# Mutating a minibinder against the SUMO-conjugating enzyme UBC9

The binder covers a surface of UBC9 that runs from a positively charged helix near the N terminus, across a loop and the face of a beta sheet, to the C-terminal tail of the sequence shown. This surface offers charged side chains, hydrophobic patches and exposed backbone. The binder has 87 residues and three helices, the third of which lies along much of the site. Every structure and effect described here comes from computational prediction rather than measurement.

Target sequence: MSGIALSRLAQERKAWRKDHPFGFVAVPTKNPDGMMNLMNWECAIPGKKGTPWEGGLFKLPMLFKDDYLSSPPKCKFEPPLFHPNVYPSGTVCLSILEEDKDWRPAITIKQILLGIQELLNEPNIQDPAQTEAYTIYCQNRVEYEKRVRARVKKFALISSGTMAL

Starting binder sequence: LLRAQRLIREFLQAPSYKSMAYWGRRFFAALKELHAKAKAMQAAGEGDPEEVKELIEQSEYQMDILSKFLDDAEVAEKEDAEEEAQQ

Predicted complex (target, then binder):
């Protein structure tokens, strides 16, 4: 099992290097001994242009379990985001990341990351994961977007305000 | 300032892993300089303390992402070199 999982993840890494979505980061971590750890990836997702998330680059550790391919990776924003479908822990609530819902072994890391990016701007009101963002999203879309833009500043790449110092 | 903004644009728009690594190294260096300046300002009590603290946290966050990406890019370069040598 681990041999099959590791082979697939090595294949995923090679495929990513050949054709990655612009601005996305997806790299394996290193173990304390300096060896590559394909079961634990450091990912980063850019906010989509034209959305309140634009300008942010959001850290997303992706953790693969020993039974990977049968189970999805756990995807967790660090720190947790202000979003209706992100648990207070940072864990992403998405059907393709749930073993007993829409997870399938054919789903690639690229598909997962693109799906999470899409989820950022298209919350699923059927699956609330946190009360604050969910309530505001449902009641006042203008206030929601204002809150998102204010929170995105913490994850912004270098901006003119940042460079003013 | 304009140099840093250009580096961000080039990194985000890089079409290949190799070009992304090239621009990422330069962006990381710019972040290190910004971080050092912000740390010095904090130590001297200069500027708005909240803005300086936020800048330090932002730069550390982005530096962490870039450092991990650049570490993998270095491994990938070694793998490519080994593969070429075996041909």
């Amino acid at each position: 099992m681990s041999g099959i999982a590791l082979s697939r993840l090595a294949q995923e890494r090679k495929a990513w290097r050949k054709d990655h979505p612009f601005g996305f980061v997806a790299v394996p971590t290193k173990n304390p001994d300096g060896m590559m750890n394909l079961m634990n990836w450091e990912c980063a997702i850019p906010g989509k242009k034209g959305t309140p998330w634009e300008g942010g680059l959001f850290k997303l550790p992706m953790l693969f379990k020993d039974d990977y391919l049968s189970s999805p990776p756990k995807c967790k924003f660090e720190p947790p985001l202000f979003h209706p479908n992100v648990y207070p822990s940072g864990t992403v609530c998405l059907s393709i990341l749930e073993e007993d819902k829409d997870w399938r072994p054919a789903i690639t890391i690229k598909q997962i990351l693109l799906g999470i990016q899409e989820l950022l701007n298209e919350p699923n009101i059927q699956d609330p994961a946190q009360t604050e963002a969910y309530t505001i999203y449902c009641q006042n879309r203008v206030e929601y977007e204002k809150r998102v833009r204010a929170r995105v500043k913490k994850f912004a790449l270098i901006s003119s305000g940042t460079m003013a110092l | 300032l304009l140099r840093a903004q250009r580096l961000i644009r080039e990194f985000l728009q890089a079409p290949s892993y190799k070009s992304m690594a090239y621009w990422g190294r330069r962006f990381f260096a710019a972040l290190k300089e910004l971080h050092a300046k912000a740390k010095a300002m904090q130590a001297a009590g200069e500027g708005d303390p909240e803005e300086v603290k936020e800048l330090i946290e932002q730069s550390e966050y982005q530096m962490d992402i870039l450092s991990k990406f650049l570490d993998d890019a270095e491994v990938a370069e070694k793998e490519d070199a080994e593969e070429e040598a075996q041909q």

Each mutation is made in the binder, on the best design so far, and is carried forward only if it improves on that design.

Design 1. Gln62His changes a residue in the third helix that hydrogen-bonds to the backbone of target Phe155. With this mutation, the interface is predicted to become stronger than in the starting design. Histidine keeps the hydrogen bond and also rests against target Ala156 and Leu157. Next door, binder Tyr61 trades a backbone hydrogen bond with target Glu78 for one with Leu57 and leaves target Pro79. The ring probably helps by adding a flat packing surface while remaining able to hydrogen-bond. His62 is carried forward.

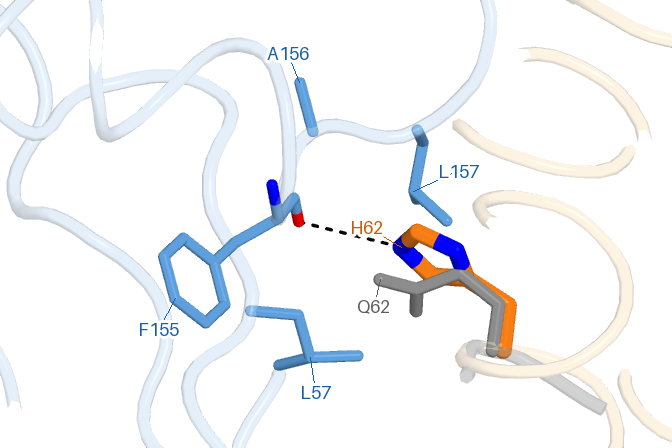
Gln62His near target Leu57, Phe155, Ala156 and Leu157, with the old side chain gray, the new one orange and target residues blue. Throughout, dashed lines are the polar contacts of just the one model drawn; only those that persist from model to model count as bonds in the text.

Design 2. Asp72Asn removes the charge from a third-helix residue that forms a salt bridge with target Arg13 and touches Val27. Relative to the best design so far, it makes a poorer predicted binder. Asparagine still touches target Val27, but the salt bridge is gone. Losing that pairing with no polar contact in its place is the likely cost, and new packing elsewhere, such as binder Met20 against target Gly23, does not cover it.

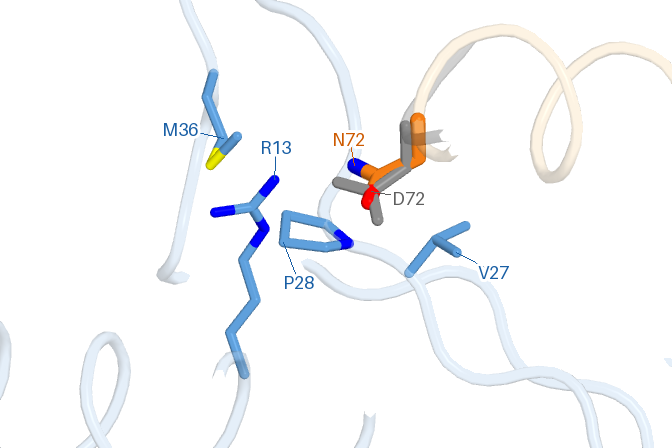
Asp72Asn beside target Arg13, Val27, Pro28 and Met36.

Design 3. Ala76Asp replaces a small third-helix residue that sits against target Arg17 and hydrogen-bonds to it through its own backbone. The computed consequence is that binding worsens greatly. Aspartate forms a salt bridge with target Arg17, but the backbone hydrogen bond disappears and binder Asp80 loses its bridge to the same arginine. The new acid seems to compete for a partner already in use, while crowding more negative charge beside binder Glu79 and Asp80.

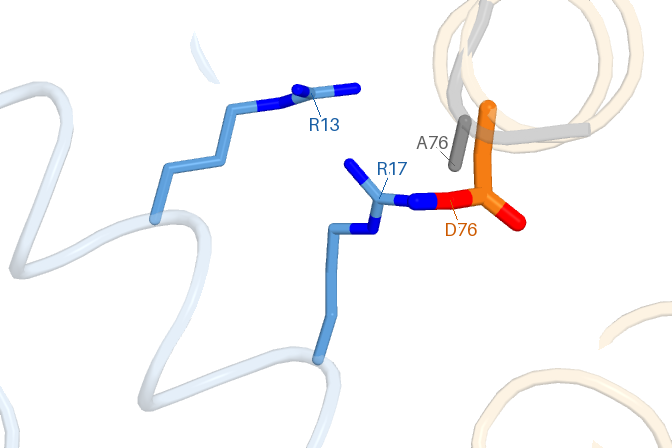
Ala76Asp with target Arg13 and Arg17.

Design 4. Tyr61Val shortens a third-helix residue that lies against target Leu57, Lys59 and Phe155 and hydrogen-bonds to the backbone of Leu57 and Lys59. As a result, predicted affinity falls sharply. Valine makes no lasting contact with the target, and binder His62 loses its hydrogen bond to target Phe155. A short, branched side chain probably cannot span the space between the target's sheet and C-terminal helix, and it has no hydroxyl to offer the backbone.

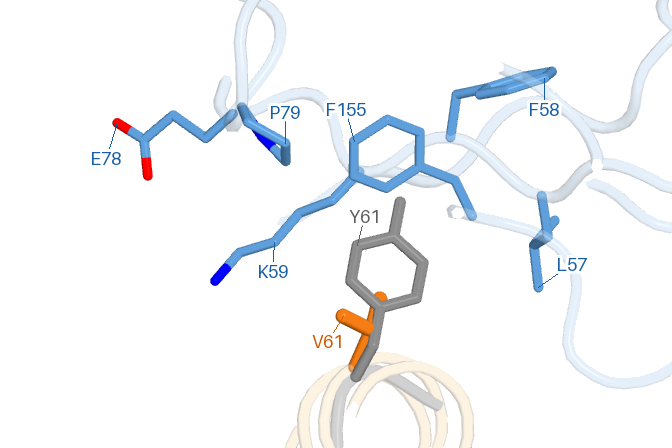
Tyr61Val among target Leu57, Lys59, Glu78, Pro79 and Phe155.

Design 5. Phe69Arg puts a charged side chain where the third helix meets target Val25. This variant may well bind less tightly than the best design so far, according to the prediction. Arginine still touches target Val25, but also reaches Leu165 and hydrogen-bonds to its backbone. The whole binder shifts, gaining contacts with the target's tail and losing others with its Arg17, Phe22 and Gly23. A plausible reading is that the charge suits this hydrophobic spot poorly and finds a polar partner at the expense of the original fit.

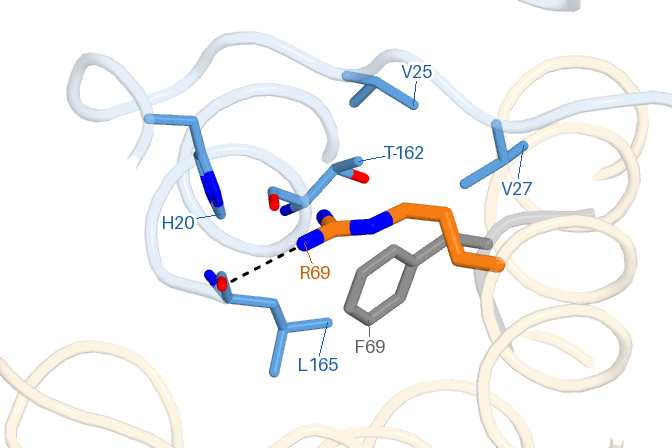
Phe69Arg near target His20, Val25, Val27, Thr162 and Leu165.

Design 6. Asp72Glu lengthens the acid that pairs with target Arg13 and touches Val27. What it does to modelled binding is essentially nothing. Glutamate preserves the salt bridge and lies against target Arg13, Val27 and Pro28. The site appears to accommodate either length of acid, with the added packing perhaps offset by the cost of ordering a more flexible side chain. The binder keeps Asp72.

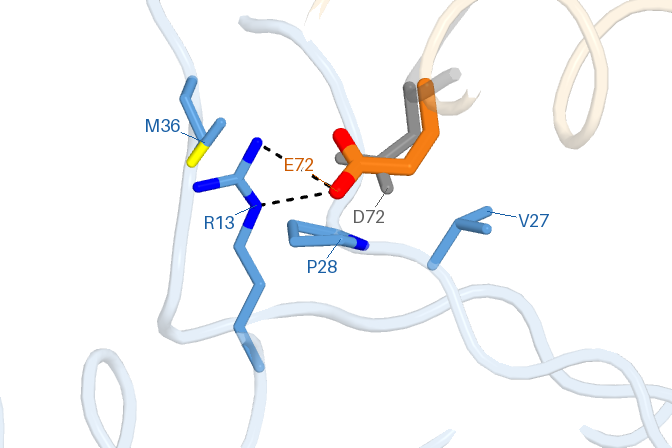
Asp72Glu beside target Arg13, Val27, Pro28 and Met36.

Design 7. Tyr61Leu substitutes an aliphatic side chain for the tyrosine that touches target Phe155 and bonds to the backbone of Leu57 and Lys59. Under this mutation, the interface is expected to become much weaker. Leucine reaches target Lys59 and Phe155 but makes no hydrogen bonds to the target. As with valine, binder Lys68 ends up near the like charge of target Lys59. Hydrophobic contact alone therefore seems insufficient to replace tyrosine's ring and hydroxyl.

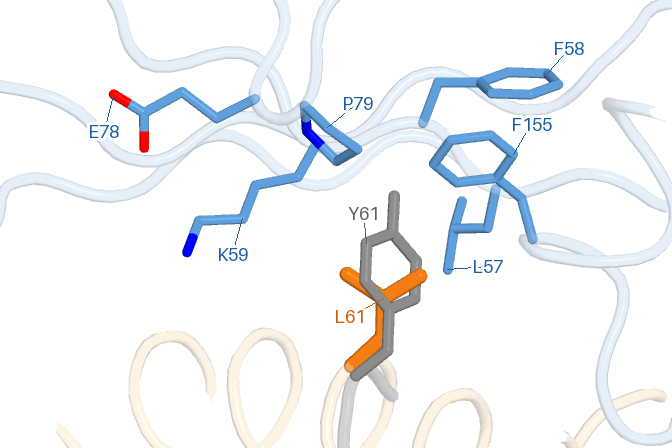
Tyr61Leu among target Leu57, Lys59, Glu78, Pro79 and Phe155.

Design 8. Gln13Phe places an aromatic ring in the first helix, where glutamine only grazes target Phe22. Compared with the best design so far, the result is a poorer binder in the prediction. The two phenylalanines do meet, but binder Pro15 loses its contact with target Phe22, and binder Lys68 loses its salt bridge to target Glu42. The new ring may simply displace an existing contact while unsettling another part of the interface.

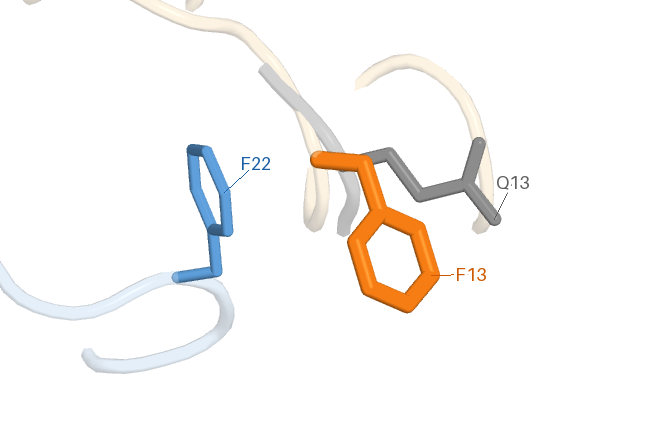
Gln13Phe next to target Phe22.

Design 9. Ile65Ala trims a third-helix side chain nestled against target Ala44, Leu57 and Lys59. The predicted consequence is far worse binding. Alanine touches only target Lys59, and binder Tyr61 switches a backbone hydrogen bond from target Leu57 to Glu78. Isoleucine probably fills a hydrophobic space over the sheet that a methyl group leaves largely empty.

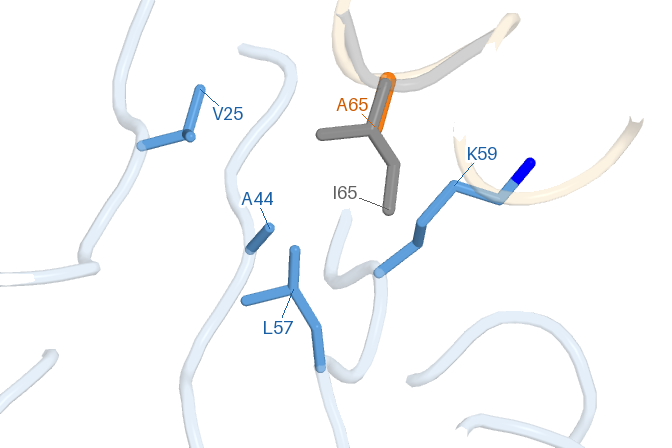
Ile65Ala with target Val25, Ala44, Leu57 and Lys59.

Design 10. Met20Leu exchanges one hydrophobic residue for another where the second helix touches target His20. As a result, computed affinity decreases. Leucine retains that contact, while binder Ala14 gains a backbone hydrogen bond to target His20 and binder Leu55 parts from target Leu165. Unbranched methionine may fit this loop more easily, but the contacts do not clearly explain the loss.

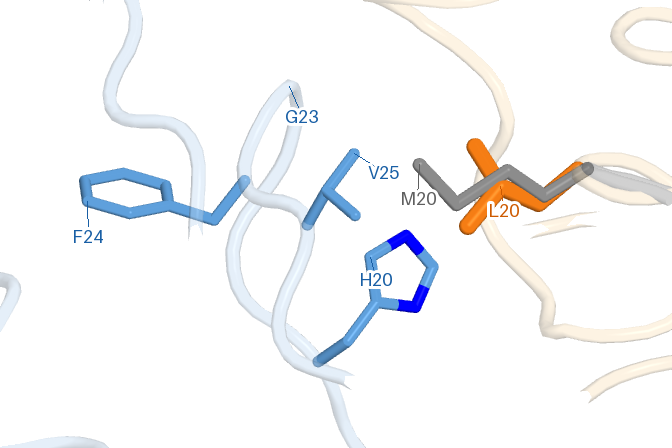
Met20Leu near target His20, Gly23, Phe24 and Val25.

Design 11. Phe69Leu replaces the ring that rests on target Val25 with a smaller hydrophobic group. By prediction, this variant may well bind as tightly as the best design so far. Leucine maintains the contact with target Val25, while other contacts are both gained and lost. Read alongside Phe69Arg, this suggests that the position needs hydrophobic character more than an aromatic ring. The binder keeps Phe69.

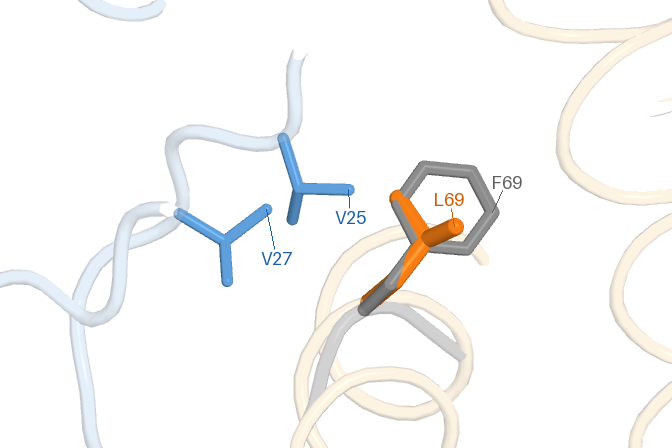
Phe69Leu with target Val25 and Val27.

Design 12. Glu51Ile changes a third-helix acid that only brushes target Leu165. Its effect on predicted binding is to reduce it. Isoleucine makes similarly marginal contact, now with target Thr162, so the contacts offer little explanation. One possibility is that a beta-branched hydrophobic residue suits this helical position less well than glutamate does.

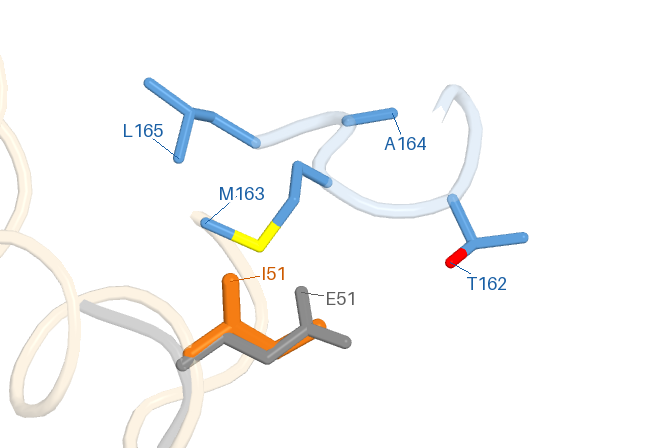
Glu51Ile near target Thr162, Met163, Ala164 and Leu165.

Design 13. Glu79Ile removes a third-helix acid that forms salt bridges with target Arg13 and Arg17. With this mutation, the modelled interface becomes weaker. Isoleucine hardly reaches target Arg13 and can pair with neither arginine. The likely lesson is that this basic patch is better met by a well-placed negative charge than by hydrophobic bulk.

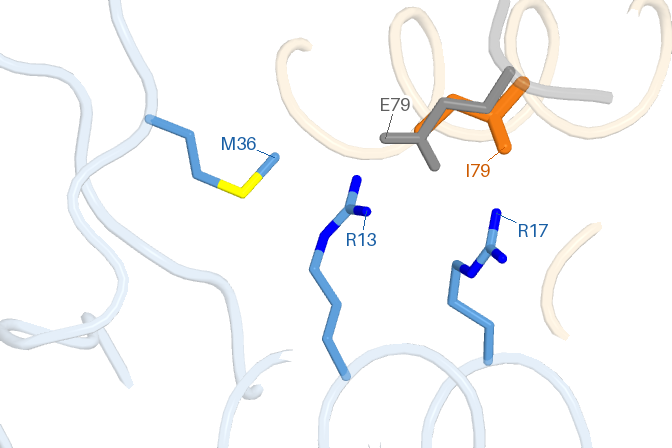
Glu79Ile with target Arg13, Arg17 and Met36.

Design 14. Leu1Gly removes the side chain at the binder's N terminus, which leans on target Met163. Relative to the best design so far, it makes a better predicted binder. Glycine forms a backbone-to-backbone hydrogen bond with target Met163. Binder Ile8 gains contact with target Ile158, as does binder Met20 with target Gly23, while binder Pro15 loosens from target Phe22. Glycine's small size and flexibility may let the two main chains approach each other. Gly1 is carried forward with His62.

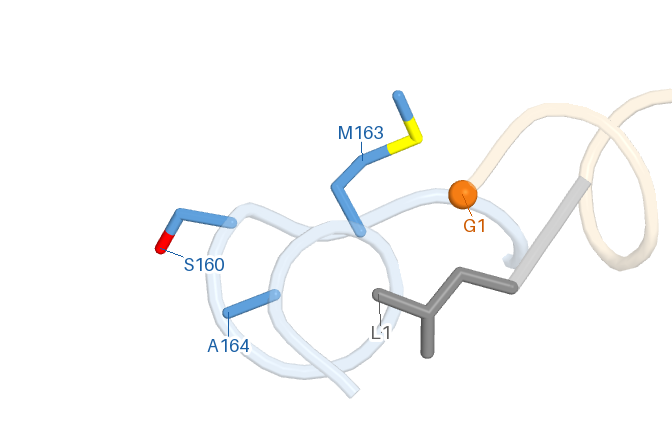
Leu1Gly beside target Ser160, Met163 and Ala164.

Design 15. Pro15Glu alters the loop between the binder's first two helices, where proline now only skims target His20 and Phe22. The computed result is that binding holds. Glutamate lies against target Phe22, while binder Met20 loses contact with target Gly23. These changes may cancel, and proline's rigidity does not appear essential. The mutation is not kept.

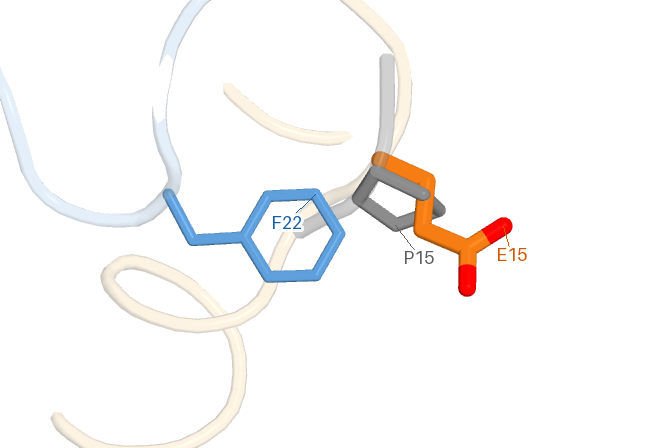
Pro15Glu next to target Phe22.

Design 16. Ser59Val changes a third-helix residue that has no persistent contact with the target. After this mutation, predicted affinity stays about level. Valine does not engage the target either, so its hydrophobic surface presumably adds nothing to the interface. The binder keeps Ser59.

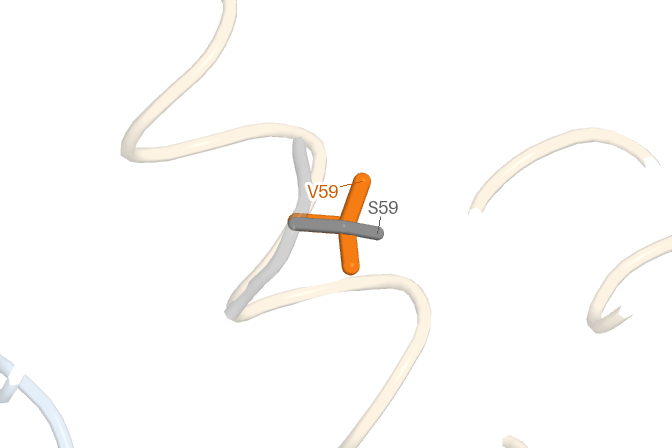
Ser59Val, with no target residue close enough to be drawn.

Design 17. Asp72Asn is made again, now in a binder carrying Gly1, where the aspartate still pairs with target Arg13 and touches Val27. The prediction is that this variant may well bind as tightly as the best design so far. Asparagine again loses the salt bridge and stays against target Val27, but this time it hydrogen-bonds to the backbone of target Pro28. That bond may supply the compensation missing in design 2, a reminder that a mutation's effect can depend on the rest of the sequence. The binder keeps Asp72.

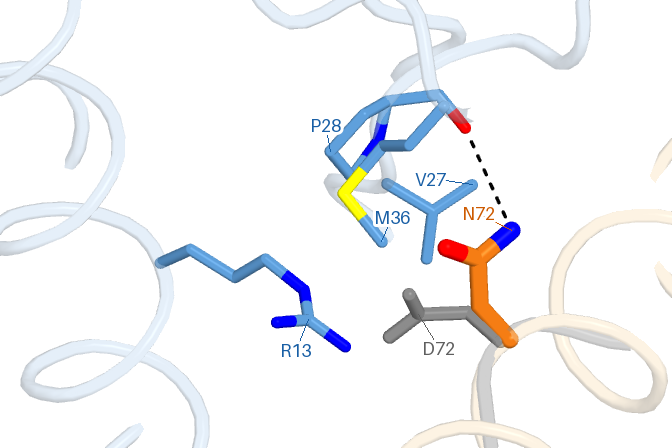
Asp72Asn with target Arg13, Val27, Pro28 and Met36.

Design 18. Tyr61Arg puts a long, basic side chain in place of the tyrosine that bonds to the backbone of target Leu57 and Lys59 and touches Lys59 and Phe155. What this does to expected binding is reduce it. Arginine stays against target Phe155 and hydrogen-bonds to the backbone of Lys154, but gives up the bonds to the sheet. Binder Ile65 also leaves target Leu57, and binder Glu83 loses its salt bridge to target Lys14. Retaining both reach and a backbone bond may explain why the penalty is milder than those seen earlier with valine and leucine.

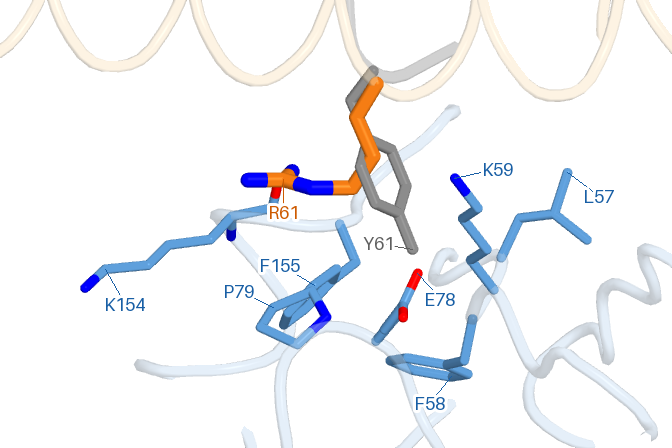
Tyr61Arg among target Leu57, Lys59, Glu78, Lys154 and Phe155.

The best design overall is design 14, which carries Leu1Gly+Gln62His. It is predicted to bind far better than the starting design, and its interface is modelled with confidence.

Final binder sequence: GLRAQRLIREFLQAPSYKSMAYWGRRFFAALKELHAKAKAMQAAGEGDPEEVKELIEQSEYHMDILSKFLDDAEVAEKEDAEEEAQQ

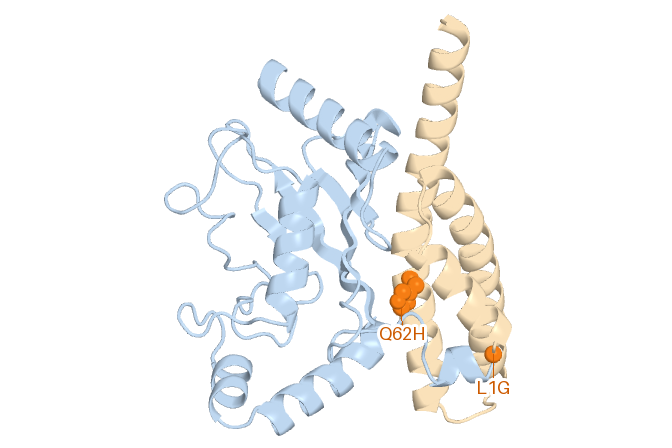
The final complex, with the target pale blue, the binder pale orange and the changes from the start, Leu1Gly+Gln62His, as orange spheres.

Against this surface of UBC9, the predictions favor a binder whose third helix combines hydrophobic packing with hydrogen bonds to the target's backbone. Position 61 does best with tyrosine, which reaches both the target's sheet and its Phe155. Position 62 prefers histidine to glutamine, apparently because it adds packing without giving up a hydrogen bond. Position 65 needs hydrophobic bulk such as isoleucine over target Ala44 and Leu57, and position 69 accepts phenylalanine or leucine against target Val25.

Toward target Arg13 and Arg17, the predictions favor an acid at binder position 79 and a small alanine at 76. Either acid serves at 72, whereas asparagine there is tolerated only in the design where it finds a backbone partner. Outside the third helix, they favor glycine at position 1, beside the target's tail, and methionine over leucine at 20.

The changes to avoid, on these predictions, are shrinking binder residues 61 or 65, placing arginine at 61 or 69, and adding an acid at 76 that competes for an arginine already paired. Extra hydrophobic surface at the margins is also unrewarded: it does harm at binder positions 13 and 51 and brings no gain at 59.